User: The target is an N-acetyltransferase domain-containing protein from Deinococcus.

Target sequence: MLRRHWLTVMAGVGPDFLRLGIEEDGRLIGYTDLADLTRTSGEFGIALGDPAAWGQGRGTRAGRLMLAHAFGPLGLLEVRAEVHAPNARSHALMRRLGFVRAGEGEPDLYRGERVPVWRYHLTRDAFTF

Starting Fv, numbered sequentially along each chain: VH: QVQLLESGAVLARPGTSVKISCKASGFTFNFPNAHWVKQRPGQGLEWIGGNYLQTGEIMYDPKFQGRVTITADTSTSTVFMELSSLRSEDTAVYYCARAFLLTFGYWGQGTLVTVSS VL: DIQMTQSPSSLSASVGDRVTITCKASQDIEDYLSWYQQKPEKAPKSLIYYTIFLSDGVPSRFSGSGSGTDYTLTISSLQPEDFATYYCLQLLSNPLTFGGGTKVEIK

Here is the predicted structure of the unmutated complex.
């Protein structure tokens, strides 16, 4: 019961995508997902919809749950993520989850402006405490 | 296939030192990290210390009062634990273990250290 | 230091019984809780990581639950190979601390 306050399984579309709802005290506060899934890799994403939930460690707890699922039951060998360069909160989350910077992606829109994108990478062997 | 292999059993006198090795093989990433766990005869498990993969830090339980030193040799994928100023209560099996998936996923076979006068 | 109080310290059970082992932490450990099985003269074996996830090769009769300070390992139908000692471990903060262990014996 208490642990499930952070993640609830939601139906994904197709075999290459998984989305879990983030719940706290029975209320949905965001989502985390794995996109472009293969047998060995996927792309991690997370969004907290309620600004009041930001900066409270909720993203770290939910992200660790998704990564534990990815590297354990799903058997992925690697997970990647992309973060818009100005998004300091997401960069801090990537570091807390153990991702390391792996380069730049294609520029993308962020609040109406085209900005650089940072690529992050985490391997199963590096996912530890 | 994946293996942590510890050095053999040790008979030691009080006041001396012992150094135990833990060699990793079969891992696709050969960064040497290990944690050390003590188990006295008939007793539970006790964490001694470890070198953390993510931070590179070496941390110890203060109960060992600076008597333990953990080192690593990346060229041989081997981690060492040295315990000095041996006492009779140091008689125990010493396991090395490797952190993986938020647990100690891999364990050595254990090294018996017997401290007797 | 975070103290882990594991109970019971021992229990006797029969094949087919449902077995429940608990660990209580002295403070919130944020689901950083693992479970281990140890047979006599063998190294511990990882059973459960991050409170609920089964380690590789662990049968589905094992399950983990809990949050905050209270955590539980359950064996839904005890098998002959499950007679062993079980330990919890908190992984939130140093020093890492094990519970005192639970010895599961044949009744």
């Amino acid at each position: 019961m208490l642990r499930r306050h952070w993640l609830t399984v939601m139906a994904g579309v197709g075999p290459d995508f998984l989305r879990l709802g983030i719940e706290e005290d029975g209320r949905l506060i965001g989502y985390t997902d794995l996109a472009d899934l293969t047998r060995t890799s996927g792309e991690f994403g997370i969004a907290l919809g309620d600004p009041a939930a930001w900066g409270q460690g909720r993203g770290t707890r939910a992200g660790r749950l998704m990564l534990a699922h990815a590297f354990g039951p799903l058997g992925l060998l690697e997970v990647r993520a992309e973060v818009h360069a100005p998004n300091a909160r997401s960069h801090a989350l990537m570091r807390r989850l153990g991702f390391v910077r792996a380069g730049e992606g294609e520029p993308d829109l962020y609040r109406g402006e085209r900005v650089p994108v940072w690529r992050y990478h985490l391997t199963r062997d590096a996912f530890t405490f | 296939q994946v293996q942590l292999l510890e050095s053999g059993a040790v008979l030691a006198r009080p006041g001396t030192s012992v150094k135990i090795s833990c060699k990793a093989s079969g891992f696709t990433f050969n960064f040497p990290n290990a944690h050390w766990v003590k188990q006295r005869p008939g007793q539970g498990l006790e964490w001694i210390g470890g070198n953390y993969l993510q931070t590179g830090e070496i941390m110890y339980d203060p109960k060992f009062q600076g008597r333990v030193t953990i080192t690593a040799d990346t060229s041989t994928s081997t981690v060492f634990m040295e315990l000095s100023s041996l006492r009779s209560e140091d008689t125990a099996v010493y396991y090395c273990a490797r952190a993986f998936l938020l647990t100690f996923g891999y364990w050595g076979q254990g090294t018996l250290v017997t401290v007797s006068s | 230091d975070i103290q882990m109080t594991q109970s019971p310290s021992s229990l006797s059970a029969s094949v087919g019984d449902r077995v429940t082992i608990t660990c209580k932490a002295s403070q919130d450990i944020e689901d950083y809780l693992s479970w281990y099985q140890q047979k006599p003269e063998k190294a511990p074996k990882s059973l459960i990581y991050y409170t609920i996830f089964l380690s590789d090769g662990v049968p589905s009769r094992f399950s983990g639950s809990g949050s905050g300070t209270d955590y539980t390992l359950t064996i839904s139908s005890l098998q002959p190979e499950d007679f062993a000692t079980y330990y919890c471990l908190q992984l939130l903060s140093n020093p890492l601390t094990f519970g005192g262990g639970t010895k599961v014996e044949i009744k």

Expert: All structures and binding changes here are computed predictions, not lab measurements.

User: The first trial is VL Y49P. Is it predicted to bind more strongly or more weakly than the starting design, our template?

Expert: Far more weakly. VL Y49, a framework residue, hydrogen bonds to the backbone of target A68, and with proline no reliable complex emerges. Proline removes that bond and restricts the backbone, which may distort neighboring CDR-L2.

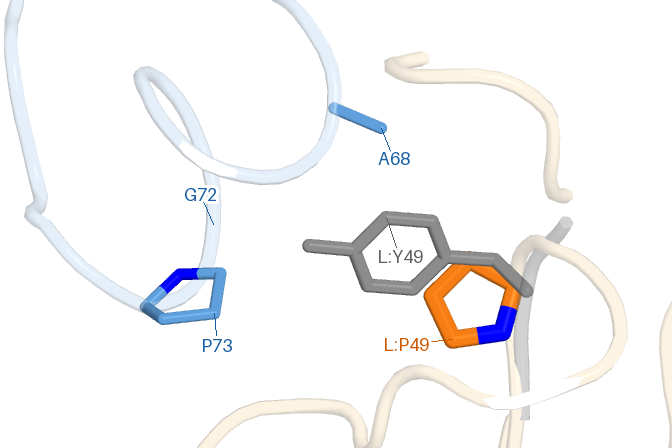
VL Y49P on the template's pose near target A68, G72 and P73, with the old side chain gray, the new one orange and target residues blue. These views use one predicted model apiece and draw its polar contacts as dashes; a bond that most other predictions lack is treated as absent in the text.

User: Would VH T103V make a stronger or a weaker candidate?

Expert: Much weaker, the prediction suggests. VH T103 only grazes target F129, yet valine leaves the pose uncertain. The contacts don't explain this; perhaps the hydroxyl helps shape CDR-H3.

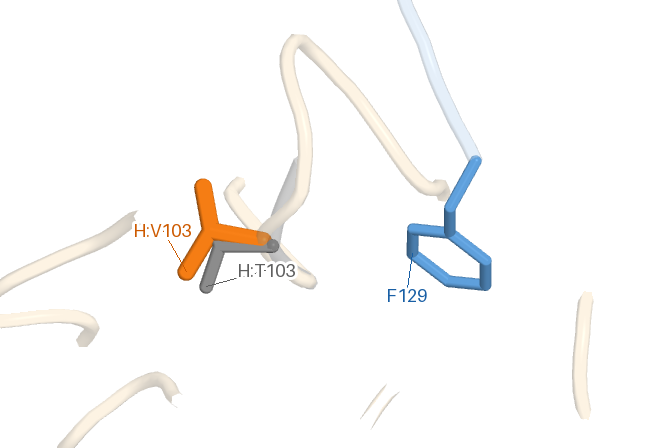
VH T103V on the template's pose beside target F129.

User: How does VH F100G affect predicted binding?

Expert: Very negatively. VH F100 in CDR-H3 rests against target R124 and D125, while the glycine variant finds no dependable placement. Removing the side chain probably both empties that site and loosens the loop.

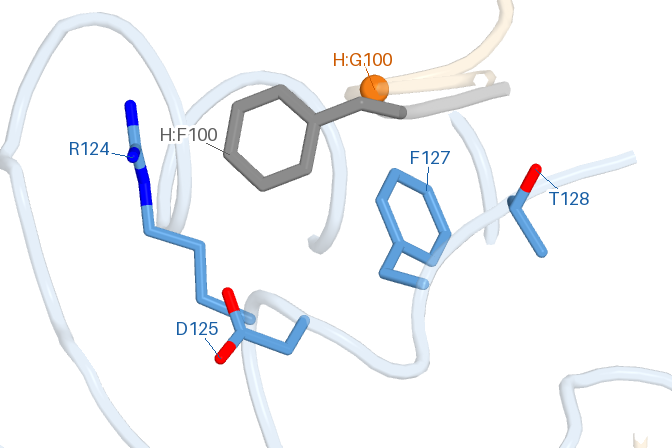
VH F100G on the template's pose near target R124, D125, F127 and T128.

User: Assess whether VL D31Y is likely to gain or lose affinity.

Expert: Likely to lose a great deal. VL D31 in CDR-L1 just brushes target R3, and tyrosine yields no trustworthy pose. A small acid may suit this arginine-rich area better than a bulky ring.

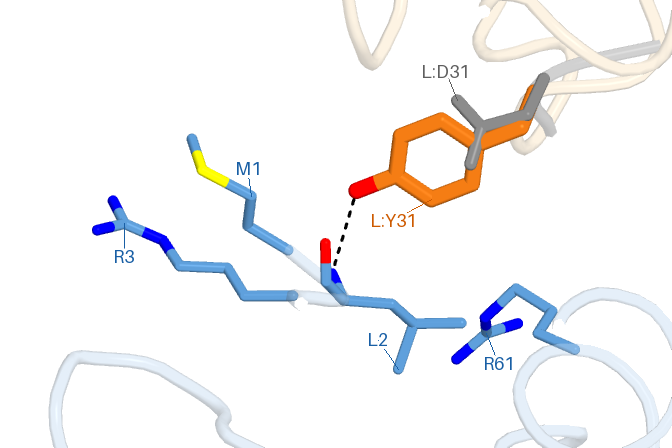
VL D31Y near target M1, L2, R3 and R61.

User: Which better describes VL T51D, a stronger binder or a weaker one?

Expert: Neither; predicted binding is about equal. This CDR-L2 position makes no consistent target contact with either residue, so the charge apparently has little to act on. The template stays.

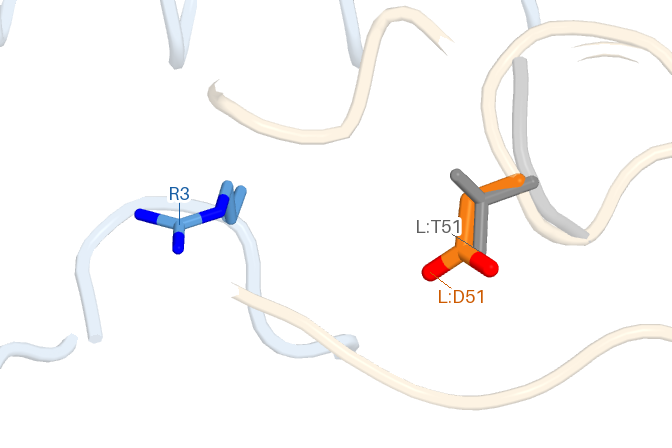
VL T51D with target R3.

User: Would VH L102V be a stronger or a weaker candidate?

Expert: Far weaker, as modelled. VH L102 in CDR-H3 nestles against target F127, T128 and F129, and valine gives no convincing complex. Though also hydrophobic, it is shorter and may not reach across those residues.

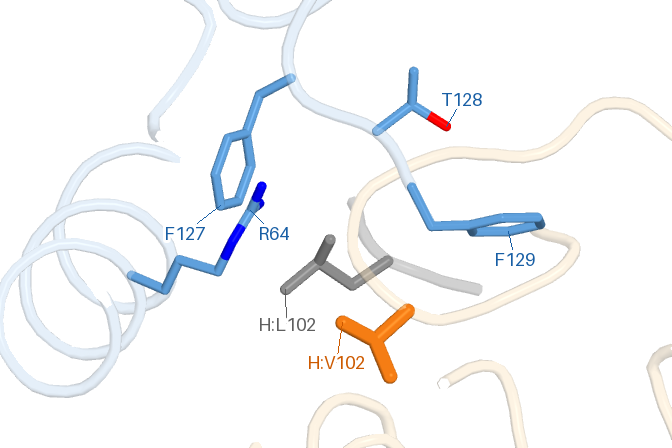
VH L102V on the template's pose near target R64, F127, T128 and F129.

User: How is predicted binding affected by VH L102N with VL D28P, D31F and I52V?

Expert: It drops sharply, with no settled pose. VH L102's packing on the target's C-terminal tail gives way to a polar group, and VL D28 can no longer pair with target R61. VL D31 had little contact and VL I52 none that lasted. No single substitution can be blamed.

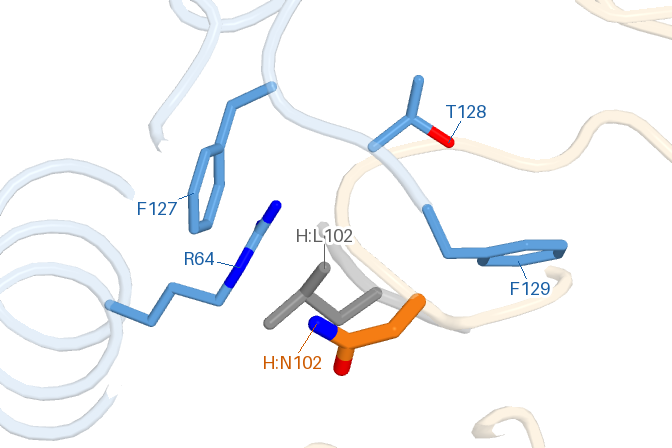
VH L102N on the template's pose near target R64, F127, T128 and F129.

User: Is VH F100L with L101E likely to gain or lose affinity?

Expert: Likely to lose heavily, and the pose becomes unreliable. Besides altering the contact of VH F100 with target R124 and D125, this replaces VH L101, which lies against target F71 and R124 and bonds backbone to backbone with F127. A charge beside F71 is a plausible problem, though untested alone.

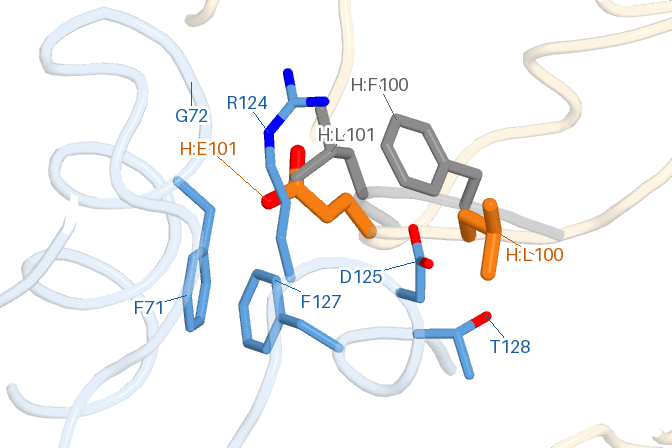
VH L101E and F100L on the template's pose near target F71, G72, R124, D125, F127 and T128.

User: Do VH F29Y and F104M with VL D28E and Y50W give a stronger or a weaker binder?

Expert: A much weaker one is predicted, without a credible pose. All replace interface residues: VH F29 meets target D125, VH F104 meets F129, VL D28 pairs with R61, and VL Y50 lies on R64 and L65. Tryptophan might crowd that helix, but the effects can't be separated.

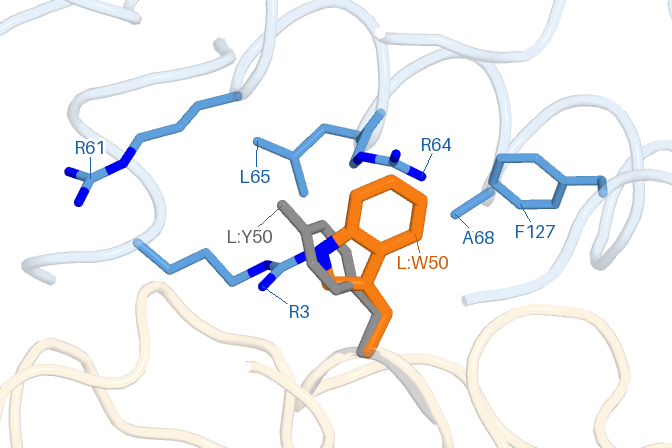
VL Y50W on the template's pose near target R3, R61, R64, L65, A68 and F127.

User: Would VH F29Y with VL Y32Q be a stronger or a weaker candidate?

Expert: Stronger, by the prediction, so it becomes the template. VH Y29 only skims target D125, where phenylalanine packed. VL Q32 gives up the tyrosine's hydrogen bond and packing with target R64, keeping a light touch. Meanwhile VL Y49 gains a hydrogen bond to the backbone of target G72. The Fv may settle differently, but neither substitution can take sole credit.

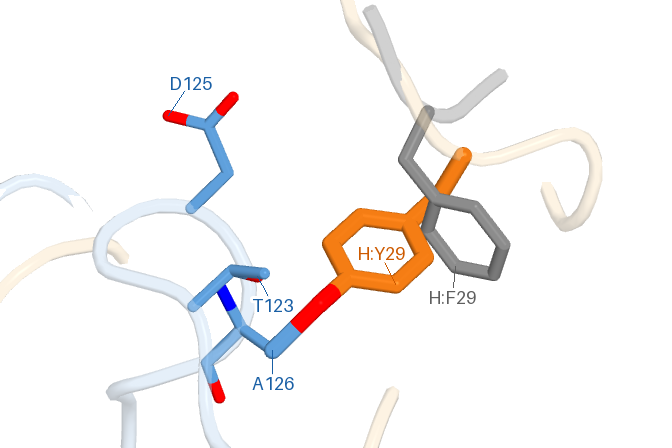
VH F29Y, with the earlier binder overlaid, near target T123, D125 and A126.

User: How does VL L91A affect predicted binding?

Expert: Positively, and it joins the template. In CDR-L3, alanine still contacts target F129 as leucine did, although the bond from VL Y49 to target G72 disappears. The smaller side chain may give the F129 ring room to seat.

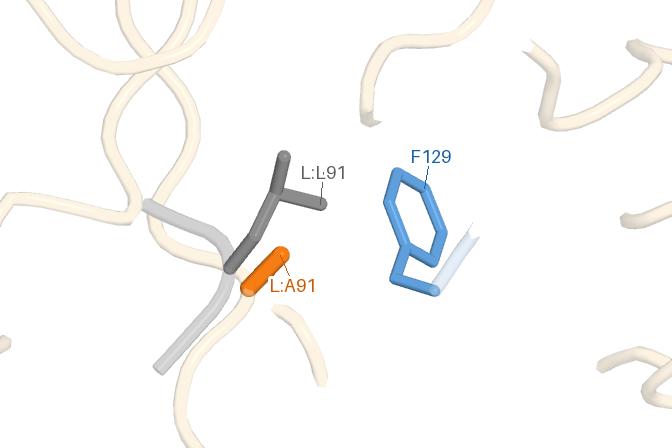
VL L91A beside target F129.

User: Assess whether VH F100E is likely to gain or lose affinity.

Expert: Likely neither, so the template is unchanged. Glutamate keeps the packing on target R124 and D125 and adds a salt bridge to R124, but loses a backbone hydrogen bond to T128 that this template has. Those may offset each other. Evidently the position needn't be aromatic.

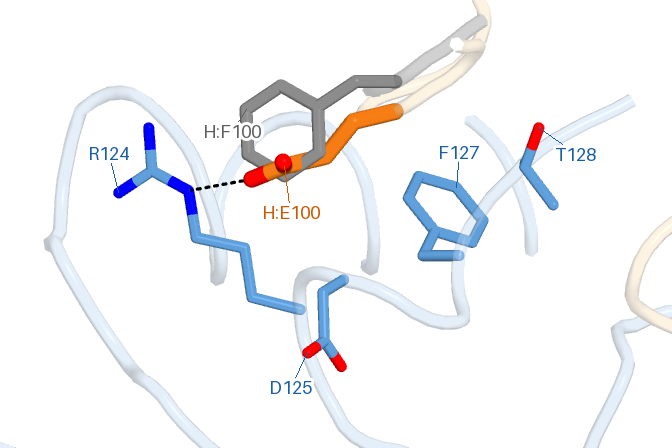
VH F100E near target R124, D125, F127 and T128.

User: Is VH L53A with F104W better described as stronger or weaker?

Expert: Far weaker in predicted binding, with no well-defined complex. VH L53 in CDR-H2 covers target A126 and T128, and VH F104 borders F129. Alanine could leave a gap, tryptophan could crowd F129, or both.

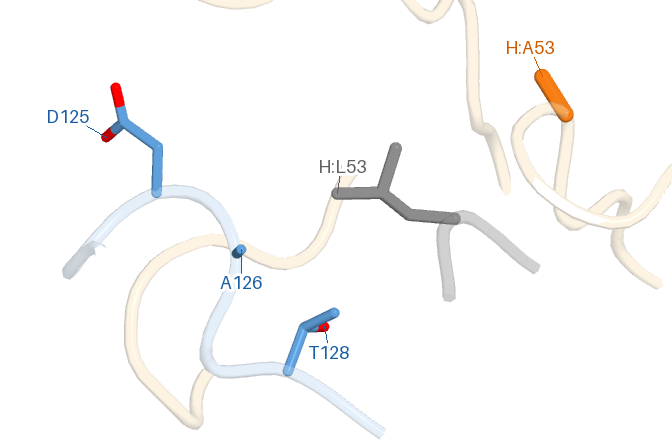
VH L53A on the template's pose near target D125, A126 and T128.

User: Would VH T103S with VL F53L be a stronger or a weaker candidate?

Expert: Much weaker, the prediction says. VH S103 grazes target F129 as threonine did. VL F53 in CDR-L2 spans target L65, A68, H69 and P73, whereas leucine reaches only A68. VH T28 gains a backbone hydrogen bond to target D125, apparently too little compensation. The lost ring is the visible suspect, but VH position 103 was sensitive earlier too.

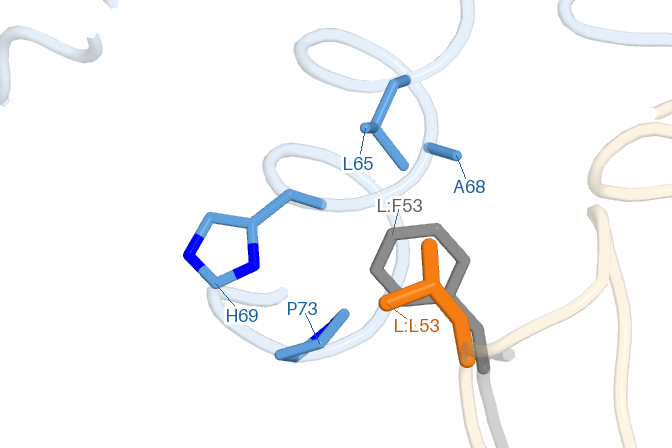
VL F53L near target L65, A68, H69 and P73.

User: How is predicted binding affected by VH F100E and F104L with VL Y50V and L96A?

Expert: Positively, and all four enter the template. VH E100 forms a salt bridge with target R124 and this time keeps the backbone bond to T128. VH L104 still meets target F129; VL A96 lets go of it, while VH H35 gains contact. VL V50 rests on target A68, surrendering the tyrosine's packing on R64 and L65 and its bond to the R61 backbone.

Elsewhere, VL E30 stops packing on target R61 and gains a salt bridge with R64, and VL Y49 loses its bond to target A68. A backbone bond to target T128 vanishes at VH A99 and appears at VH L102. Smaller side chains may permit a closer fit, but the gain belongs to the combination.

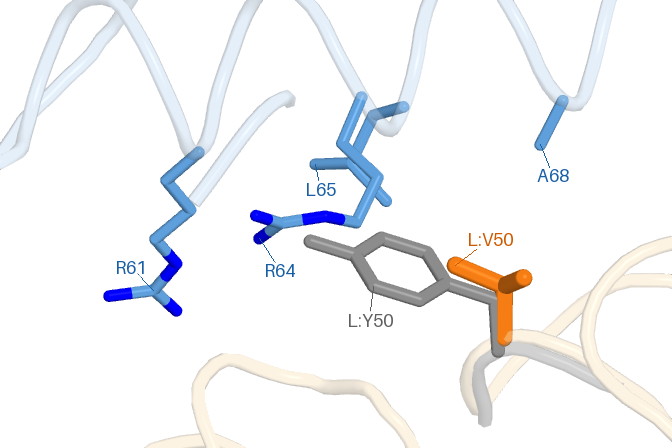
VL Y50V near target R61, R64, L65 and A68.

User: Is VH Q54L with VL V50F likely to gain or lose affinity?

Expert: Likely to lose, so neither is kept. VH position 54 makes only glancing contacts with either residue. VL F50 extends from target A68 onto R64 and L65, and VL E30 and Y49 regain contacts with target R61 and A68, respectively. However, VH L102 loses its packing on target R64 and F129. The ring may displace CDR-H3, though its effect isn't isolated.

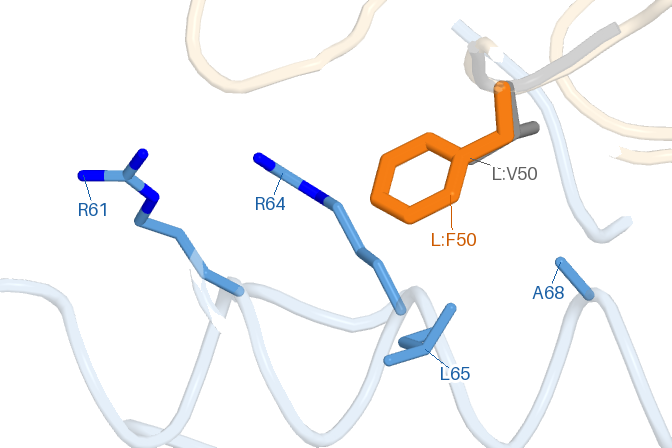
VL V50F near target R61, R64, L65 and A68.

User: Which design is best overall?

Expert: The one carrying VH F29Y, F100E and F104L with VL Y32Q, Y50V, L91A and L96A. It has a confidently modelled interface and far better predicted binding than the start.

Its sequence is: VH: QVQLLESGAVLARPGTSVKISCKASGFTYNFPNAHWVKQRPGQGLEWIGGNYLQTGEIMYDPKFQGRVTITADTSTSTVFMELSSLRSEDTAVYYCARAELLTLGYWGQGTLVTVSS VL: DIQMTQSPSSLSASVGDRVTITCKASQDIEDQLSWYQQKPEKAPKSLIYVTIFLSDGVPSRFSGSGSGTDYTLTISSLQPEDFATYYCLQALSNPATFGGGTKVEIK

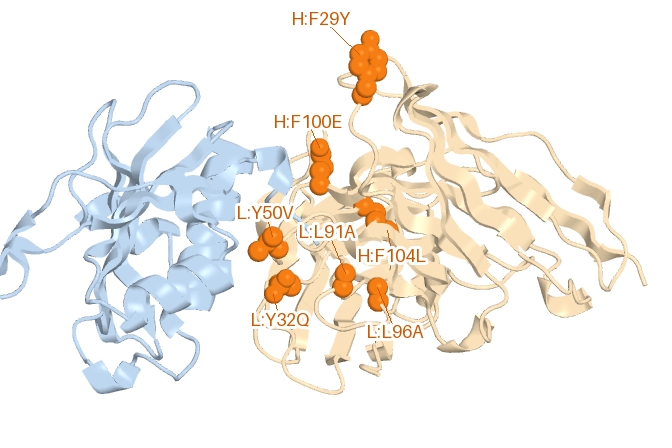
The whole final complex, with the target pale blue, the binder pale orange and side chains that differ from the start as orange spheres.

User: What does this target want from a binder?

Expert: The predictions favor a grip on its tail, F127 to F129. VH L101 pairs with the tail's backbone and covers target F71, while VH L102 lies along the tail and VH L53 meets target T128. Target F129 sits among VH H35, Y52, A99, L102 and L104 and VL A91, and seems to prefer a roomy, largely hydrophobic pocket.

On the helical surface, they favor a broad ring at VL 53 over target L65, A68, H69 and P73, beside a small hydrophobic residue at VL 50. Acids suit the arginines: VH E100 pairs with target R124, VL E30 with R64 and VL D31 with R61.

They disfavor proline at VL 49, glycine at VH 100, aromatics at VL 31, and replacing VH L102 or T103. With less certainty, since these came in combinations, they also argue against a charge at VH 101 and tryptophan at VH 104 or VL 50.